Biochemist: Which surface does this nanobody cover? The target is a GGDEF domain-containing protein from Morganellaceae, possibly just one domain of it.

Target: MLLEDRFEQLKRHLNRNKSNQESTFNIVFIDLNNFKIINDTHGHAFGDKSRISFAKALHESIREEDTASRISGDEFVLLLEQQDHPLDVSLFFERLDKNVARQLKENNCPIKLEYSFGLATYPNDGESLKSLLHVADNRMYDMKKQPKQ

Starting nanobody: QVQLQESGGGLVQPGGSLRLSCAASGRTGRTYETGWFRQAPGKGREFVASIFELVGSTDYTDSVKGRFTISRDNAKNTMYLQMNNLKPEDTATYYCARATRIVDETRPENYDHWGQGTQVTVSS

In silico complex, binder last:
Amino acid sequence: MLLEDRFEQLKRHLNRNKSNQESTFNIVFIDLNNFKIINDTHGHAFGDKSRISFAKALHESIREEDTASRISGDEFVLLLEQQDHPLDVSLFFERLDKNVARQLKENNCPIKLEYSFGLATYPNDGESLKSLLHVADNRMYDMKKQPKQ
Amino acid sequence: QVQLQESGGGLVQPGGSLRLSCAASGRTGRTYETGWFRQAPGKGREFVASIFELVGSTDYTDSVKGRFTISRDNAKNTMYLQMNNLKPEDTATYYCARATRIVDETRPENYDHWGQGTQVTVSS
Repeated sequence: MLLEDRFEQLKRHLNRNKSNQESTFNIVFIDLNNFKIINDTHGHAFGDKSRISFAKALHESIREEDTASRISGDEFVLLLEQQDHPLDVSLFFERLDKNVARQLKENNCPIKLEYSFGLATYPNDGESLKSLLHVADNRMYDMKKQPKQ
Repeated sequence: QVQLQESGGGLVQPGGSLRLSCAASGRTGRTYETGWFRQAPGKGREFVASIFELVGSTDYTDSVKGRFTISRDNAKNTMYLQMNNLKPEDTATYYCARATRIVDETRPENYDHWGQGTQVTVSS
């Protein structure tokens, strides 16, 4: 209900406000890496604090018109609107990384919390929620397969 | 590792009803699609119905719309296929399946875990 309804509301809003420039928005699928290991190493209370820190950082990193939905304990989906110009993906994730580091410090979680993400753009990557989520999931899966350490 | 087991198949007359069950056991990873496929002798596996787990929406192949209903009982970790107004063309081995990726639900190659199947026979 919530994610699909928000997606359709956003499509309707953009279609009503369309100008000569094509309006877009982004779907971002995010998964926290290796969270079972964090729970096993530091305990579930520590793991819960880490997830809370990440959720707070996400909230701080999006704008009022953007949407963040938690799908499971370790998975999130974002709907990021674009205004008059394309979203700078690097700048958004740089802001997210800074906010994650700050939230972890404030909650006394001395870990490096890593995540994987995939991004899809309406309408170029698809026009339905499921097709966009398919593209984002594939990009996130490809990121997980690459060694980072 | 998830294991899937179908039950509820059998012999029915045209117009009859059956309810198939798919019980999941073992370690369940992330699941984004849960579906039913069927296979008649000499044919490939045909998509029947599915649930897109992220939002709970359902999809059905055209030949079963209005007659079949897919549903789930999360407390029992069991998926169901209610089949009403059965026709001889519905005769097949029915399989449940799960995908760990967000996929085109109609393609059997996109599913990672399969049950062993249950036979449904609709006599003419």

Structural biologist: It covers a helical face carrying the target's K130, L133, H134, D137, N138 and Y141, along with neighboring strand residues F29, I71 and E75. Numbering runs sequentially along each chain, with no antibody scheme. All structures and effects on binding here are computed, and none has been measured.

Biochemist: Trial 1 is R101M, in the binder's CDR3. What does the arginine touch?

Structural biologist: It forms a salt bridge with the target's D137, hydrogen-bonds to N138 and rests against Y141. The variant ranks worse and has no reliable pose. Methionine is long and flexible, but probably cannot stand in for the charged, hydrogen-bonding tip.

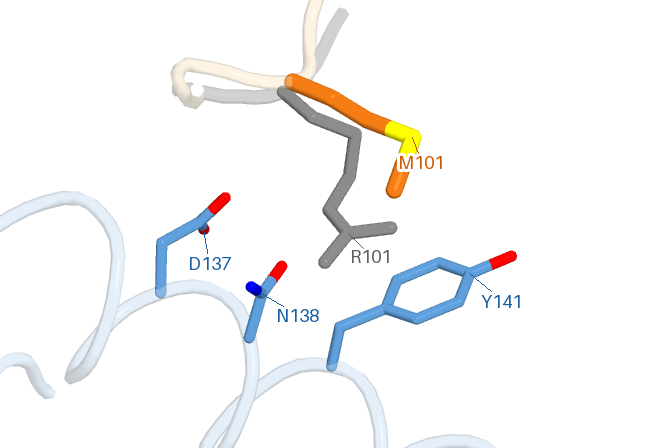
R101M overlaid on the earlier pose near D137, N138 and Y141, with the old side chain gray, the new one orange and target residues blue. Dashes in these pictures mark polar contacts in a single prediction; the discussion ignores those that don't recur across predictions.

Biochemist: What about R101G in trial 2?

Structural biologist: Starting from the same contacts with D137, N138 and Y141, the predicted effect is negative. The model cannot place this binder with confidence, plausibly because glycine offers neither charge nor packing surface.

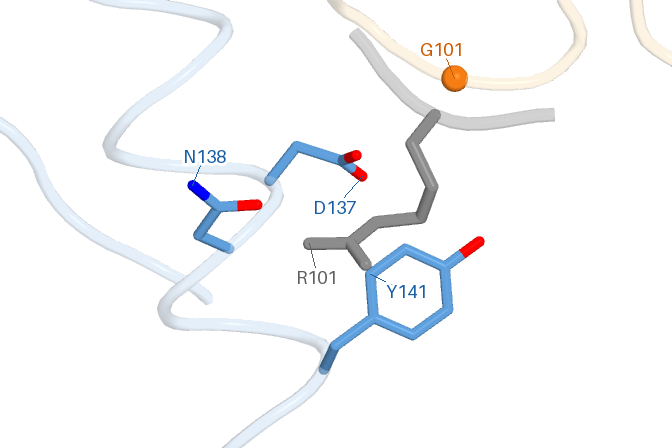
R101G with the target's D137, N138 and Y141.

Biochemist: Trial 3 moves to CDR2 with F52W.

Structural biologist: F52 lies against the target's K130 and L133. With tryptophan, the design is less likely to bind, by the model, and its pose is uncertain. The larger ring may fit poorly there.

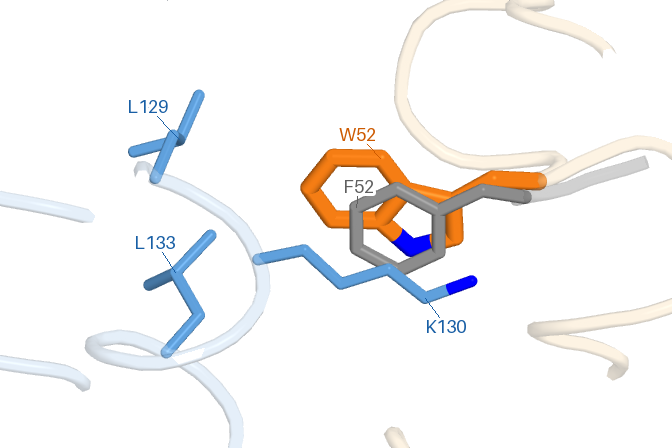
F52W with the target's L129, K130 and L133.

Biochemist: And trial 4, E105D in CDR3?

Structural biologist: E105 makes a salt bridge with the target's K130. The variant ranks far better and becomes the working design. D105 itself has no lasting target contact. Elsewhere, the binder's V55 now meets the target's E4, its D104 packs against and hydrogen-bonds to S131, and its R30 no longer sits close to the like-charged K144. The shorter side chain may let the binder settle differently, since its own contacts don't explain the gain.

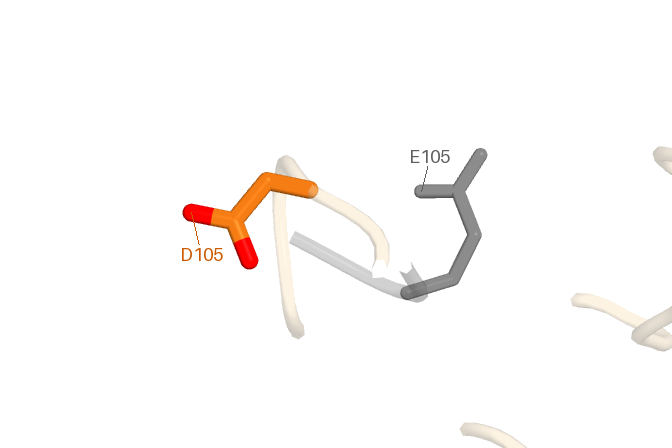
E105D with the two binders superimposed and no target residue near enough to draw.

Biochemist: Trial 5 combines E33D in CDR1 with I102Y in CDR3.

Structural biologist: E33 pairs with the target's K130. I102 nestles against F29, L133, H134 and D137, and its backbone hydrogen-bonds to the last two. Together the changes are predicted to weaken binding greatly, and no dependable pose emerges. Aspartate may fall short of the lysine, or tyrosine may crowd the site, but this trial cannot separate them.

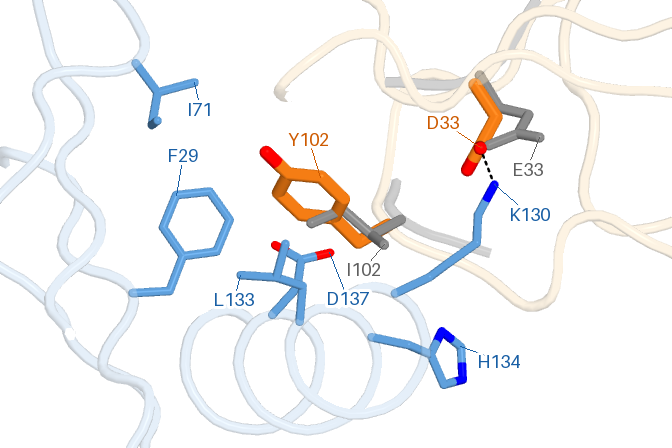
E33D and I102Y with the target's F29, I71, K130, L133, H134 and D137.

Biochemist: What does F52Y do in trial 6?

Structural biologist: It adds a hydroxyl to the ring that sits on the target's K130 and L133. The design ranks far worse, with no trustworthy placement. A polar group may be unwelcome beside the leucine and the hydrocarbon part of the lysine.

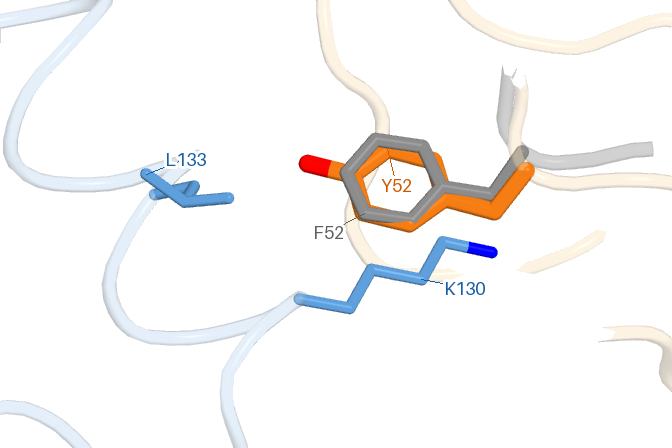
F52Y with the target's K130 and L133.

Biochemist: Trial 7 is E33R.

Structural biologist: This reverses the charge of a residue salt-bridged to the target's K130. The predicted effect is strongly negative, and the pose is unresolved. Repulsion between arginine and lysine is a likely cause.

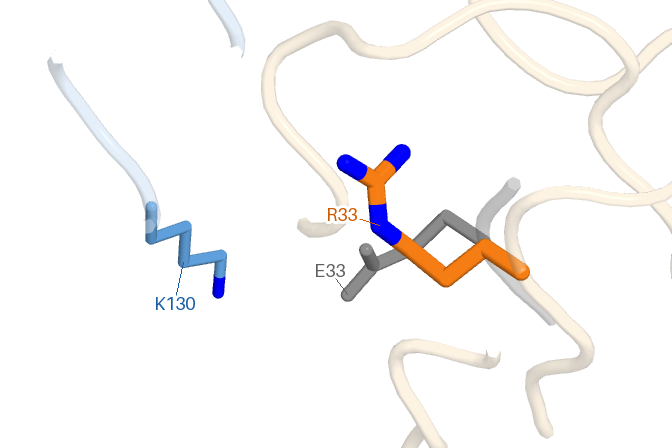
E33R with the target's K130.

Biochemist: How about its neighbor, with Y32K in trial 8?

Structural biologist: Y32 leans on the target's F29 and hydrogen-bonds to E75. Lysine is predicted to stabilize the complex, so it joins E105D in the working design. K32 still lies against F29 and now forms a salt bridge with E75. The binder's R30 also gains salt bridges to the target's D31 and D74, although it is near K144 again. Positive charge seems to suit this acidic patch, while the lysine's hydrocarbon stem preserves packing.

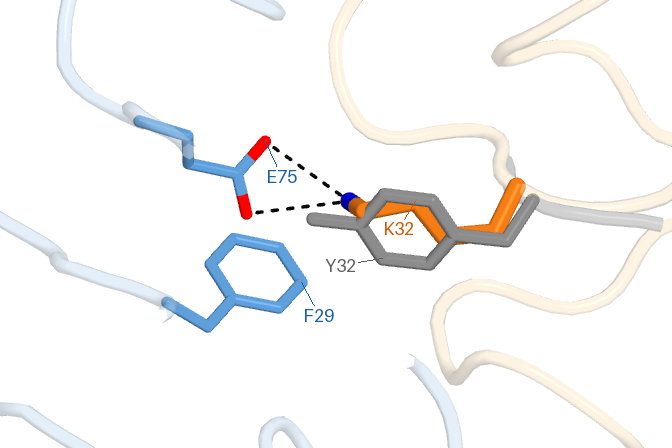
Y32K with the target's F29 and E75.

Biochemist: Trial 9 tries R101S.

Structural biologist: The arginine still engages the target's D137, N138 and Y141. By the model, the serine variant is much less likely to bind. S101 only grazes D137, and appears too short to replace the arginine's interactions.

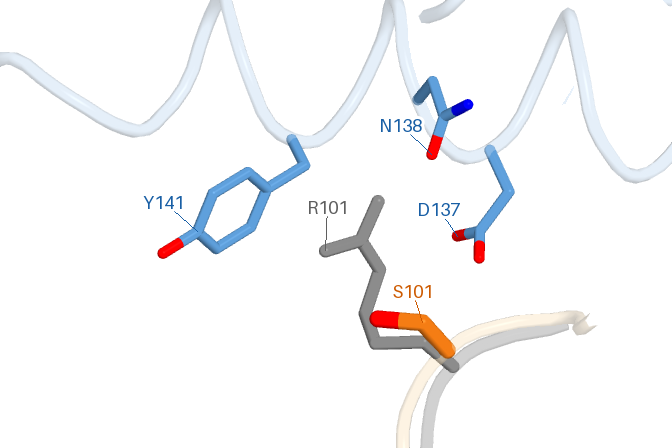
R101S with the target's D137, N138 and Y141.

Biochemist: What happens with I102K in trial 10?

Structural biologist: The isoleucine sits among the target's F29, L133, H134 and D137. Lysine is predicted to destabilize the complex severely, and no convincing pose is found. Even with D137 nearby, this largely nonpolar site probably accommodates a charge poorly.

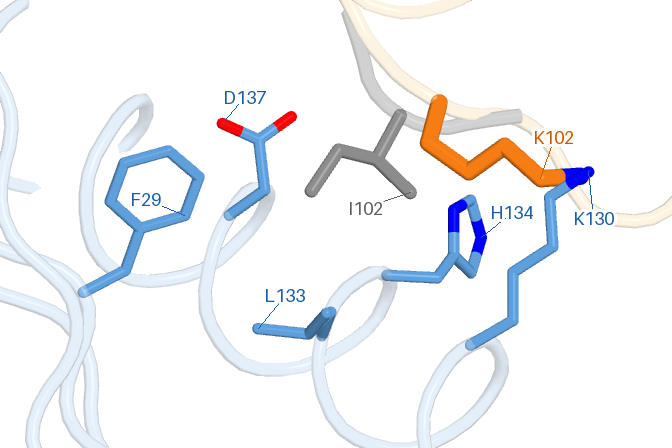
I102K overlaid on the earlier pose, with the target's F29, K130, L133, H134 and D137.

Biochemist: Trial 11 is V55P, in CDR2.

Structural biologist: V55 rests on the target's E4. The proline variant ranks worse, though it keeps that contact and also reaches L129. The contacts don't account for this; proline may constrain the loop unfavorably.

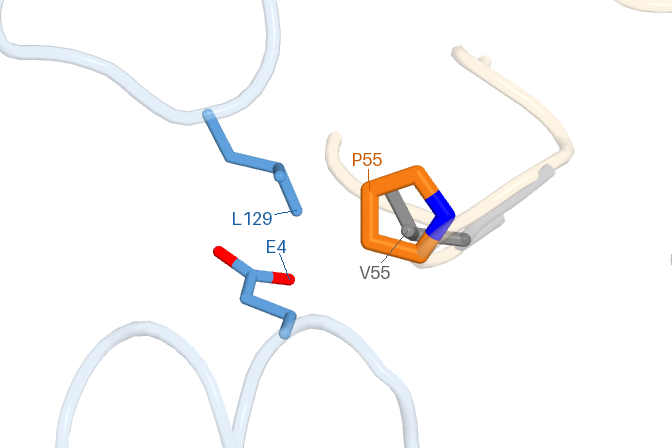
V55P with the target's E4 and L129.

Biochemist: And F52V in trial 12?

Structural biologist: It replaces the ring covering the target's K130 and L133 with a small branched side chain. Predicted binding is much weaker, and the pose is in doubt. Valine is hydrophobic but probably too small to cover both residues.

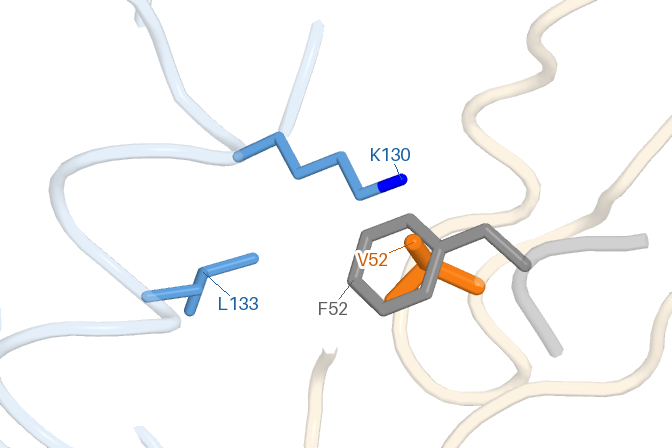
F52V with the target's K130 and L133.

Biochemist: Trial 13 repeats R101G, now alongside E105D and Y32K.

Structural biologist: The arginine's partners remain the target's D137, N138 and Y141. Against the working design, the variant ranks far worse. G101 merely brushes D137, which suggests that the changes elsewhere don't make the arginine dispensable.

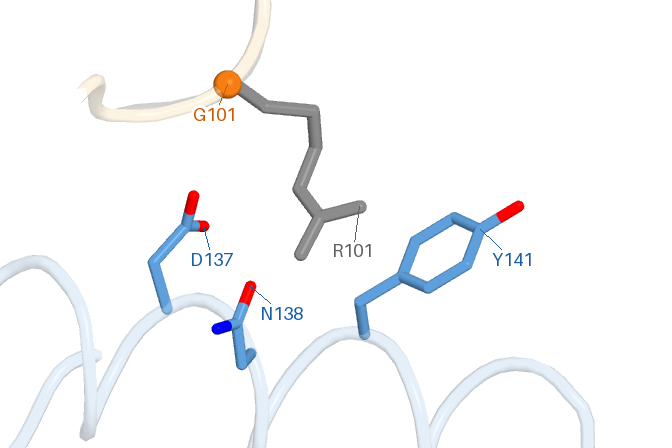
R101G beside the target's D137, N138 and Y141.

Biochemist: Trial 14 pairs F52Y with V103F in CDR3.

Structural biologist: F52 lies on the target's K130 and L133, while V103 only skims K130 and H134. The predicted effect is negative. Y52 keeps K130 but loses L133, and F103 makes no firmer contact than valine. That fits the earlier difficulty with tyrosine. The drop is smaller than in trial 6, but K32 is also present now, so F103 cannot be credited.

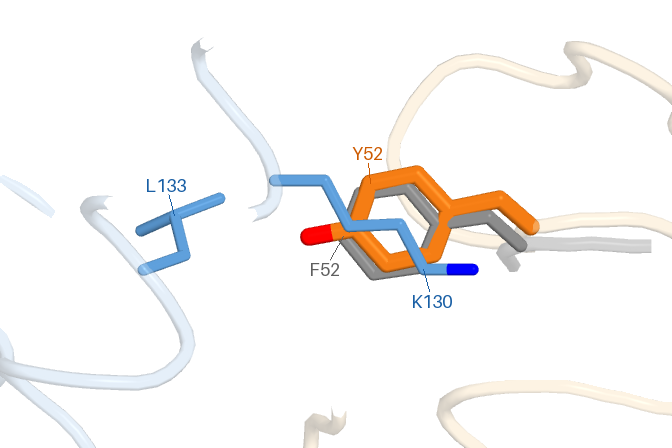
F52Y with the target's K130 and L133.

Biochemist: Trial 15 combines R27A in CDR1 with V103W.

Structural biologist: R27 has no persistent target contact, and V103 is at the fringe of the target's K130 and H134. The pair is predicted to strengthen binding, and both enter the working design. A27 likewise makes no regular contact, while W103 packs against H134. The broad indole ring may supply useful contact area, but neither change is tested alone.

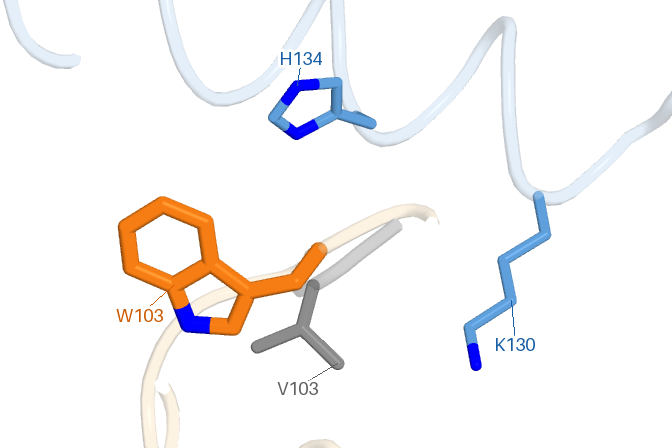
V103W with the target's K130 and H134.

Biochemist: What about I102A in trial 16?

Structural biologist: I102 fits against the target's F29, L133, H134 and D137, with a backbone hydrogen bond to H134. Alanine ranks far worse and yields no well-defined pose. It could still offer the backbone bond, so the lost side-chain packing is the likelier cause.

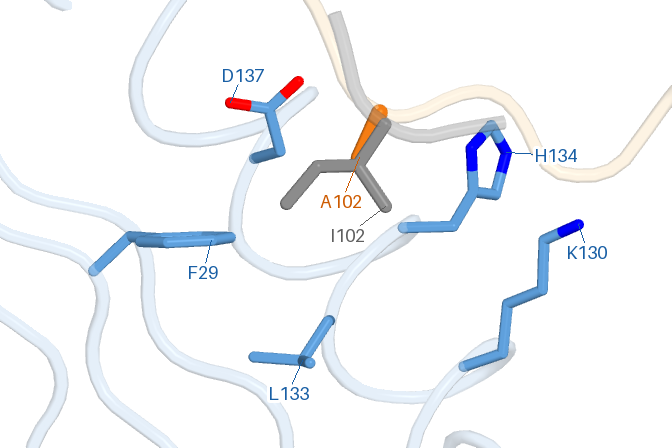
I102A with the target's F29, K130, L133, H134 and D137.

Biochemist: Which design comes out best overall?

Structural biologist: The one from trial 15, carrying R27A, Y32K, V103W and E105D. It ranks far better than the start, and its interface is predicted with confidence.

Final nanobody: QVQLQESGGGLVQPGGSLRLSCAASGATGRTKETGWFRQAPGKGREFVASIFELVGSTDYTDSVKGRFTISRDNAKNTMYLQMNNLKPEDTATYYCARATRIWDDTRPENYDHWGQGTQVTVSS

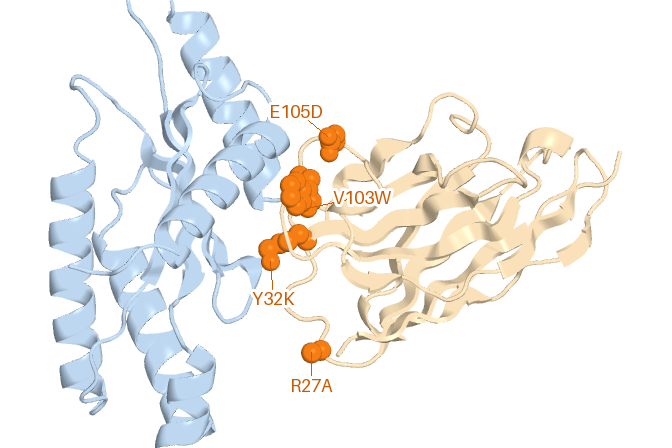
The whole final complex, with the target pale blue, the binder pale orange and side chains that differ from the start as orange spheres.

Biochemist: So what does this target want from a binder?

Structural biologist: The predictions favor a hydrophobic center with matched charges around it. The binder's I102 fills the site formed by the target's F29, L133, H134 and D137, and F52 supplies a plain phenyl ring over K130 and L133. Around them, the model prefers arginine at 101 for D137, N138 and Y141, glutamate at 33 for K130, and lysine at 32 for F29 and E75. The binder's R30 also pairs with the target's D31 and E75, and its L54 rests on I71, though neither is varied.

At the edges, aspartate is favored over glutamate at 105, even at the cost of a salt bridge. Tryptophan at 103 looks useful against H134, but its evidence is shared with R27A.

The predictions argue against shrinking or charging position 102, putting a larger, smaller or more polar residue at 52, losing the arginine at 101, placing positive charge at 33, or introducing proline at 55.